User: The target is a PIN domain nuclease from Treponema sp.: MIFVLDASAAFEVAFNRPRADKYRTLLMEADKIIAPHFYINEVSNVLSKYVRGGYINEQNAQLTLALMLQYVDEYEDSGENAVESLHEAIHLNHPAYDMYYFTLARRNAATLLTEDTALAQLAKEQGVFLA

The starting antibody Fv, numbered sequentially along its heavy (HC) and light (LC) chains, is: VH: EVQLQQSGPELVQPGASVKISCKTSGYILTFFIMHWVKQSHGKSLEWIGGISQQDGETSYKQSFKDKATLTVDKSSSTAYMELNSLTSEDSAVYYCATFFYDYWGQGTLVTVSA VL: DILLTQSPAILSVSPGERVSFSCRASQSIDDDLHWFQQRINGSPRLLIEYASKSASGIPSRFSGSGSGTDFTLTINSVESEDIADYYCQQARKIPLTFGSGTKLEIK

Here is the predicted structure of the unmutated complex.
Amino acid sequence: MIFVLDASAAFEVAFNRPRADKYRTLLMEADKIIAPHFYINEVSNVLSKYVRGGYINEQNAQLTLALMLQYVDEYEDSGENAVESLHEAIHLNHPAYDMYYFTLARRNAATLLTEDTALAQLAKEQGVFLA
Amino acid sequence: EVQLQQSGPELVQPGASVKISCKTSGYILTFFIMHWVKQSHGKSLEWIGGISQQDGETSYKQSFKDKATLTVDKSSSTAYMELNSLTSEDSAVYYCATFFYDYWGQGTLVTVSA
Amino acid sequence: DILLTQSPAILSVSPGERVSFSCRASQSIDDDLHWFQQRINGSPRLLIEYASKSASGIPSRFSGSGSGTDFTLTINSVESEDIADYYCQQARKIPLTFGSGTKLEIK
């Protein structure tokens, strides 16, 4: 089974949030875990907020970044689904950033792993598999 | 179950020192910075400082730099705050917390009596 | 240091009423503001993180709004268990700072 990993689900695992065990099980059973390159940008941005807010220090953020990048087996080049993602963002009235995850999941018949309720609801409405 | 367990209340003389412990019952919490917060009676919460439980790196509010010393013992998953040269102004409840996911200790009452 | 000014100091309302708590920052902190509840004899409890995101297990009657310098915590229908002190905290930069608090009383 192929999973598309959203940053929100990855943070559940990395920081042992309430649904961490669900995602760990799925990640360990997966045939392949994929994500758009934007995943890296999102993870970096959230970790920077955690350091500025005093949750973790910079060394732990760097270690966590390295760990979270290893959750993903293959990163999809955003140029390959950019036109489709822009189209869906316009027609589904949703932020383009999320459409890279959405279109990647659809293109691969993959199950989307996300804690973002708006993205999850959109995936359900459009017939994209959710975990 | 994950929780932060602090040492019990302290009644001490002016000029003495006290060392408060904060034990983590959960492997994940040692990844986070342990913060220490003071709350005097009828007053707001005041951040004292924080310590990385992994590498011991500290930061302090300037007013506490000469008052508080933060340490960790990684082998016991326990963080410590030592308050020195105690005065009546140091009488307060002291909390340890990771802030992330809302893990707070139960508080340690320190009473400095003449 | 980033000063957080909370107002009013005391809110006294009847059960079922809508109540709002104000927190103003001395400089922009984007959405790096958290709200805590502290019941008598209890430890602080996170209600809202990053201005508007509800913490895990928090009743839906609690909501947060604002960005920049002006932030609001709202309880849309106050219950007797909501009797507590409420604090805002900025997480934009060290030293971390808390507001002076607002006490909620139920008539």

All structures and binding effects here are predicted from modelled interfaces, not measured. What happens in the first trial, HC F31I with LC I94L?

Model: Predicted binding is improved, and this becomes the running best. HC I31 lies against target F15, I56 and N60 as the phenylalanine did, though a backbone hydrogen bond to N60 is lost. LC 94 only grazes target R52 either way. An aliphatic side chain may suit the largely nonpolar patch at HC 31, but neither substitution is isolated.

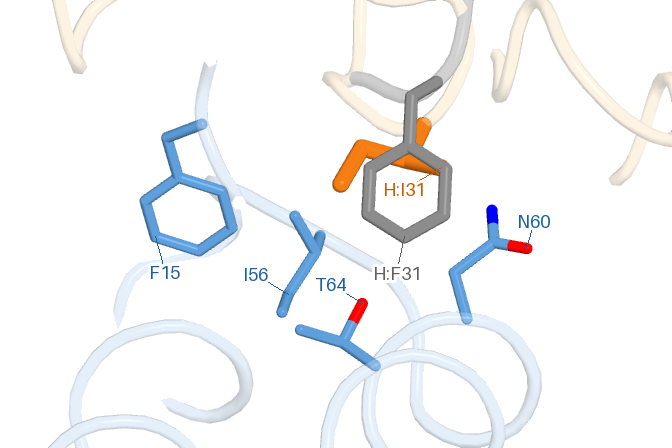
HC F31I is shown near target F15, I56, N60 and T64, with the old side chain gray, the new one orange and target residues blue. Throughout, dashed lines are the polar contacts of just the one model drawn; a bond that most other predictions lack is treated as absent in the text.

User: What about HC I31H with LC D31N?

Model: Computed binding goes down. The histidine regains the backbone bond to target N60 but gives up the isoleucine's packing, while LC N31 trades a salt bridge with target K49 for a neutral hydrogen bond. Either loss could be responsible.

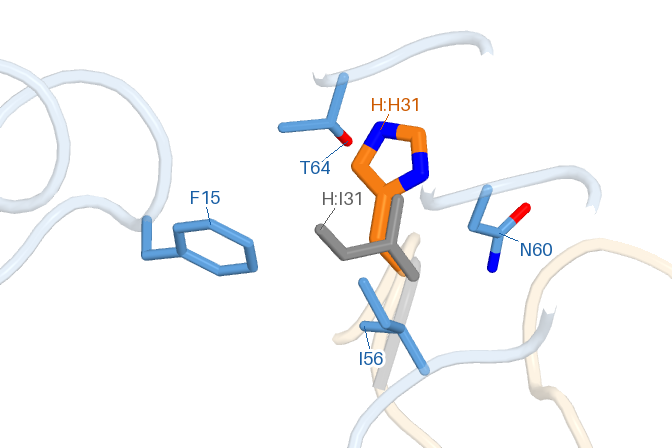
HC I31H appears beside target F15, I56, N60 and T64.

User: How does HC I33W/D55H with LC L94F fare?

Model: Predicted binding is essentially unchanged, so the running best stays. HC W33 keeps the backbone bond to target Y55 but loses contact with target G54, which LC F94 picks up. HC H55 drops a hydrogen bond to target N57, while HC Q54 gains one to target N60. These exchanges may cancel.

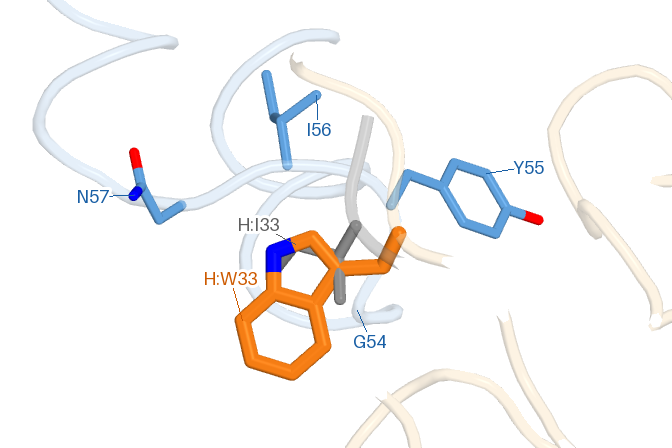
HC I33W is drawn with target G54, Y55, I56 and N57.

User: And HC F100L with LC H34L?

Model: The pair is predicted to be harmless, but brings no gain and is not kept. Leucine covers target F15, Y50 and Y55 as HC F100 does, suggesting that a ring is optional there. LC L34 cannot make the histidine's hydrogen bond to target Y55, with no evident net cost.

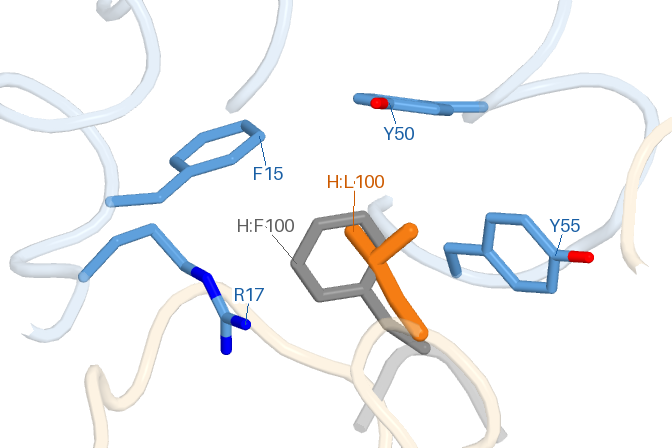
HC F100L sits among target F15, R17, Y50 and Y55.

User: What does HC F32V/S52N with LC D32E do?

Model: Computed binding goes up, and all three carry forward. HC V32 gives up the ring's packing against target F15 and I56, but HC N52 hydrogen-bonds to target N60, which serine hardly reached, and HC Q54 joins it. The longer LC E32 lies along target K49 and moves its salt bridge from there to target R52. The polar gains plausibly outweigh the lost packing.

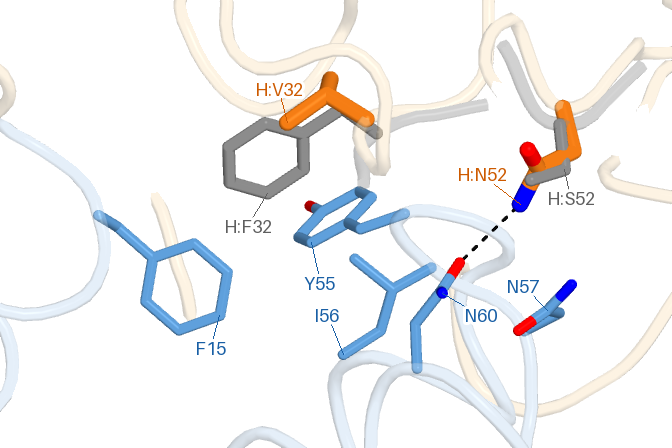
HC F32V/S52N is shown with target F15, Y55, I56, N57 and N60.

User: How about HC F99E with LC A91S/K93Q?

Model: This ranks lower than the running best. HC E99 loses most of the phenylalanine's contact with target Y55. LC S91 keeps the backbone bond to target G53 and meets target Y55, while LC 93 stays peripheral. The antibody shifts, gaining salt bridges to target R17 but shedding packing at HC 29, 31 and 33. Putting a charge in place of a nonpolar contact may be the cause.

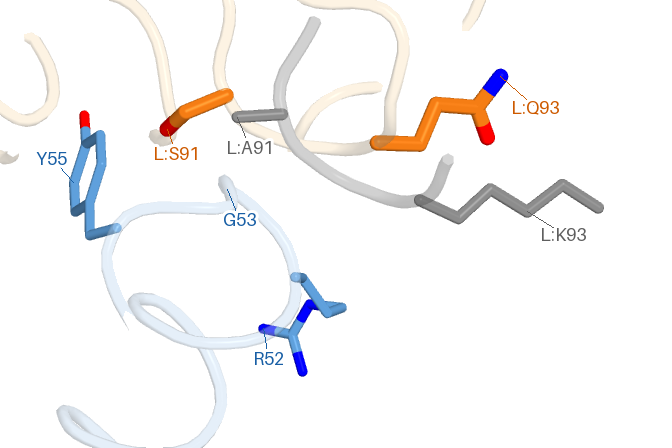
LC A91S/K93Q appears near target R52, G53 and Y55.

User: What comes of HC E57P with LC D31F?

Model: Predicted binding is sharply reduced. The substitutions remove the side chains that hydrogen-bond to target N57 and pair with target K49, respectively. The variant cannot be placed reliably on the target, so its new contacts are unknown.

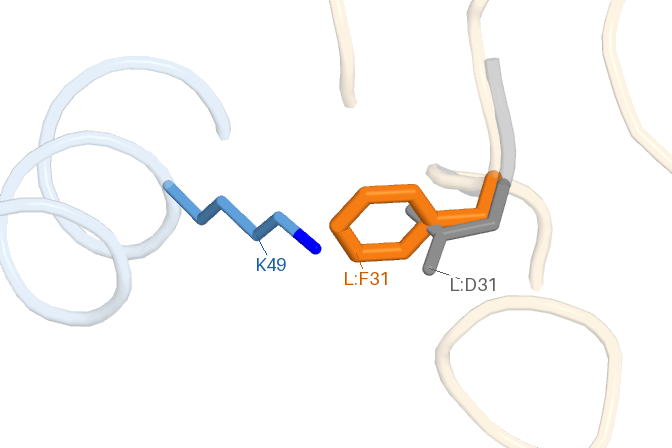
LC D31F is shown near target K49, with the variant laid onto the earlier design's pose.

User: And HC Q53R with LC A91S?

Model: This ranks higher and becomes the running best. HC 53 has no lasting target contact before or after, and LC S91 makes the same backbone bond to target G53 as alanine. The contacts do not explain the gain.

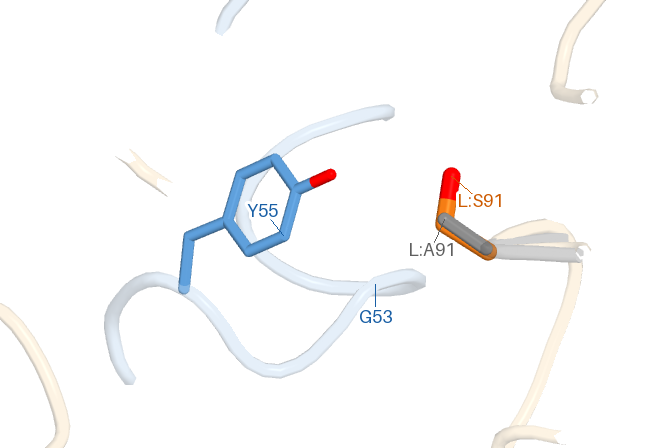
LC A91S is drawn beside target G53 and Y55.

User: What happens with LC A55M/R92W/L96T?

Model: The set is computed to be strongly unfavorable. LC W92 replaces a like-charge encounter with target R52 by a backbone hydrogen bond, and LC M55 now brushes target R17 and R19. However, LC T96 loses the leucine's contact with target G53, and HC H35 no longer rests against target G54. A looser fit around these glycines may outweigh the charge relief.

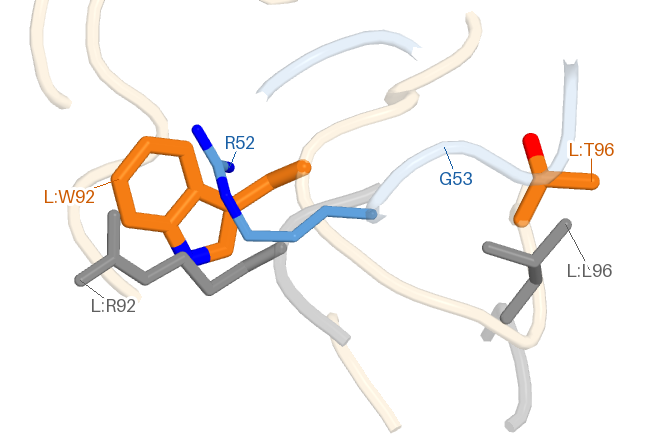
LC R92W/L96T appears with target R52 and G53.

User: How does HC E57D with LC S91T compare?

Model: It ranks about level, leaving the running best in place. The shorter HC D57 loses its hydrogen bond to target N57, but HC D55 supplies one. LC T91 exchanges the backbone bond to target G53 for packing against target Y55. Both losses seem to be offset.

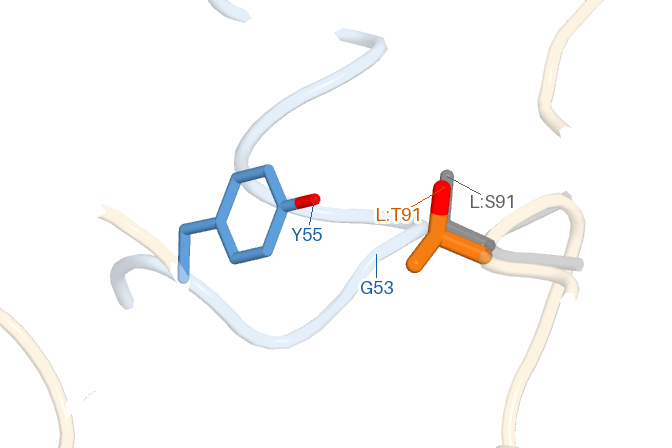
LC S91T is shown next to target G53 and Y55.

User: What about HC V32F with LC D31Y?

Model: Computed binding goes down steeply. The restored HC F32 again lies against target F15 and I56, but LC Y31 loses the salt bridge to target K49 and finds no stable partner. Asparagine, phenylalanine and tyrosine at LC 31 all appear in lower-ranked designs, suggesting that the charge matters, though none comes alone.

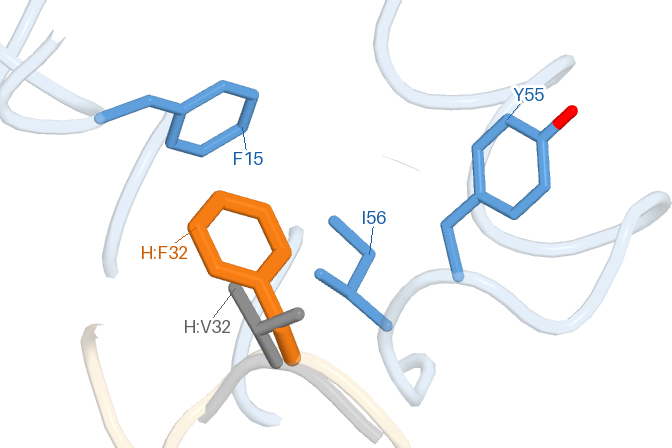
HC V32F is drawn with target F15, Y55 and I56.

User: And HC I31D with LC L94F?

Model: This is predicted to be very harmful. HC D31 hydrogen-bonds to target N60 but leaves target I56, and HC Q54 loses its own bond to target N60. LC F94 fits more closely against target G53 and G54. Since that phenylalanine also appears in a neutral trial, a carboxylate beside the nonpolar patch is the likelier problem.

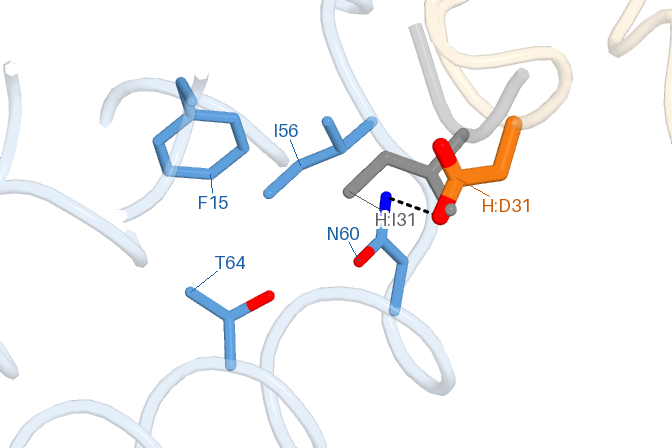
HC I31D appears near target F15, I56, N60 and T64.

User: What does HC I31Y/Y101K do?

Model: Predicted binding is reduced. HC Y31 adds target F15 to the isoleucine's partners. HC K101 keeps the hydrogen bond to the backbone of target F15, adds one to that of target N16, and lies against target R17. The extra contacts do not explain the drop, though lysine beside arginine could bring repulsion.

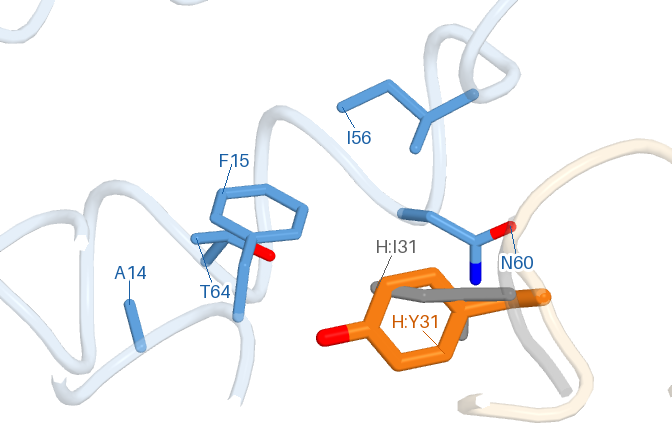
HC I31Y is shown with target A14, F15, I56, N60 and T64.

User: How does HC I31G/V32A fare?

Model: It ranks far lower. HC G31 only skims target I56 and N60, where isoleucine sits snugly, and HC A32 loses the valine's light contact with target F15 and I56. Trimming both side chains probably leaves the patch poorly covered, and glycine may also loosen the loop.

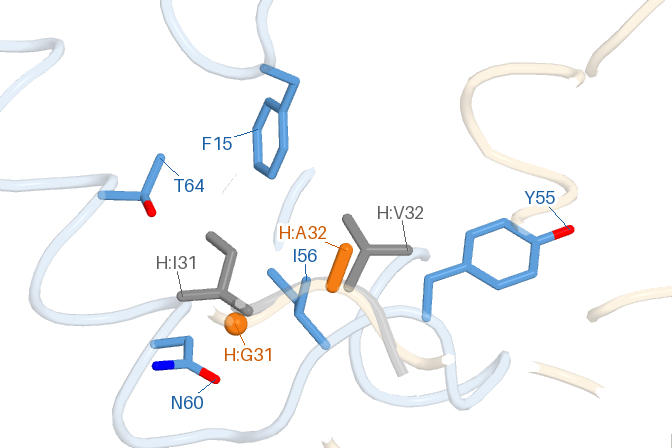
HC I31G/V32A is drawn near target F15, Y55, I56, N60 and T64.

User: What about HC I33D/N52G with LC E32D?

Model: The combination is computed to be unfavorable. HC D33 retains the backbone bond to target Y55 but loses packing with target G54 and I56. HC G52 drops the hydrogen bond to target N60. LC D32 still pairs with target R52 but no longer lies along target K49. Any of these losses could contribute.

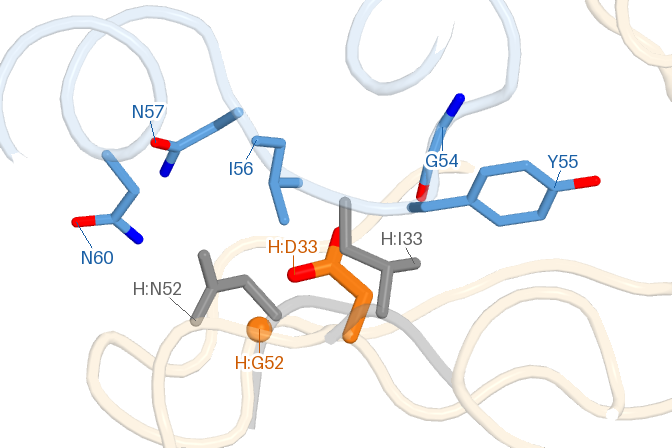
HC I33D/N52G appears with target G54, Y55, I56, N57 and N60.

User: Which design is best overall?

Model: The one carrying HC F31I/F32V/S52N/Q53R and LC D32E/A91S/I94L. Its predicted binding is greatly improved over the start, and its interface is modelled with confidence: VH: EVQLQQSGPELVQPGASVKISCKTSGYILTIVIMHWVKQSHGKSLEWIGGINRQDGETSYKQSFKDKATLTVDKSSSTAYMELNSLTSEDSAVYYCATFFYDYWGQGTLVTVSA VL: DILLTQSPAILSVSPGERVSFSCRASQSIDDELHWFQQRINGSPRLLIEYASKSASGIPSRFSGSGSGTDFTLTINSVESEDIADYYCQQSRKLPLTFGSGTKLEIK

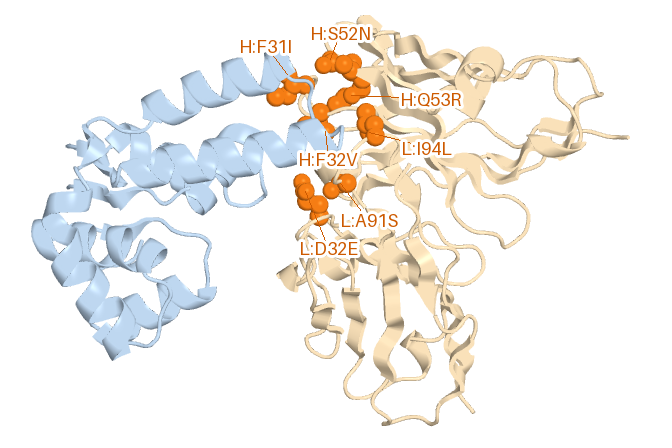
The whole final complex shows the target in pale blue and the binder in pale orange, with side chains that differ from the start as orange spheres.

User: What does this target want from a binder?

Model: The predictions favor nonpolar cover over target F15, Y55 and I56, surrounded by polar partners. Because every trial combines substitutions, preferences at single positions are inferences.

The cover comes from aliphatic side chains at HC 29, 31 and 33 and phenylalanines at HC 99 and 100, with leucine apparently acceptable at HC 100. HC I33, HC H35 and LC S91 hydrogen-bond to the backbone of the target's G53 to Y55 stretch, with LC L96 fitting alongside. Around this, the favored design offers amides at HC 52 and 54 to target N60, an acid at HC 57 to target N57, and LC D31 and E32 to target K49 and R52.

The predictions argue against removing the charge at LC 31, making HC 31 polar or tiny, placing acids at HC 33 or 99, and shrinking LC L96. Extra contacts alone are a poor guide to computed binding.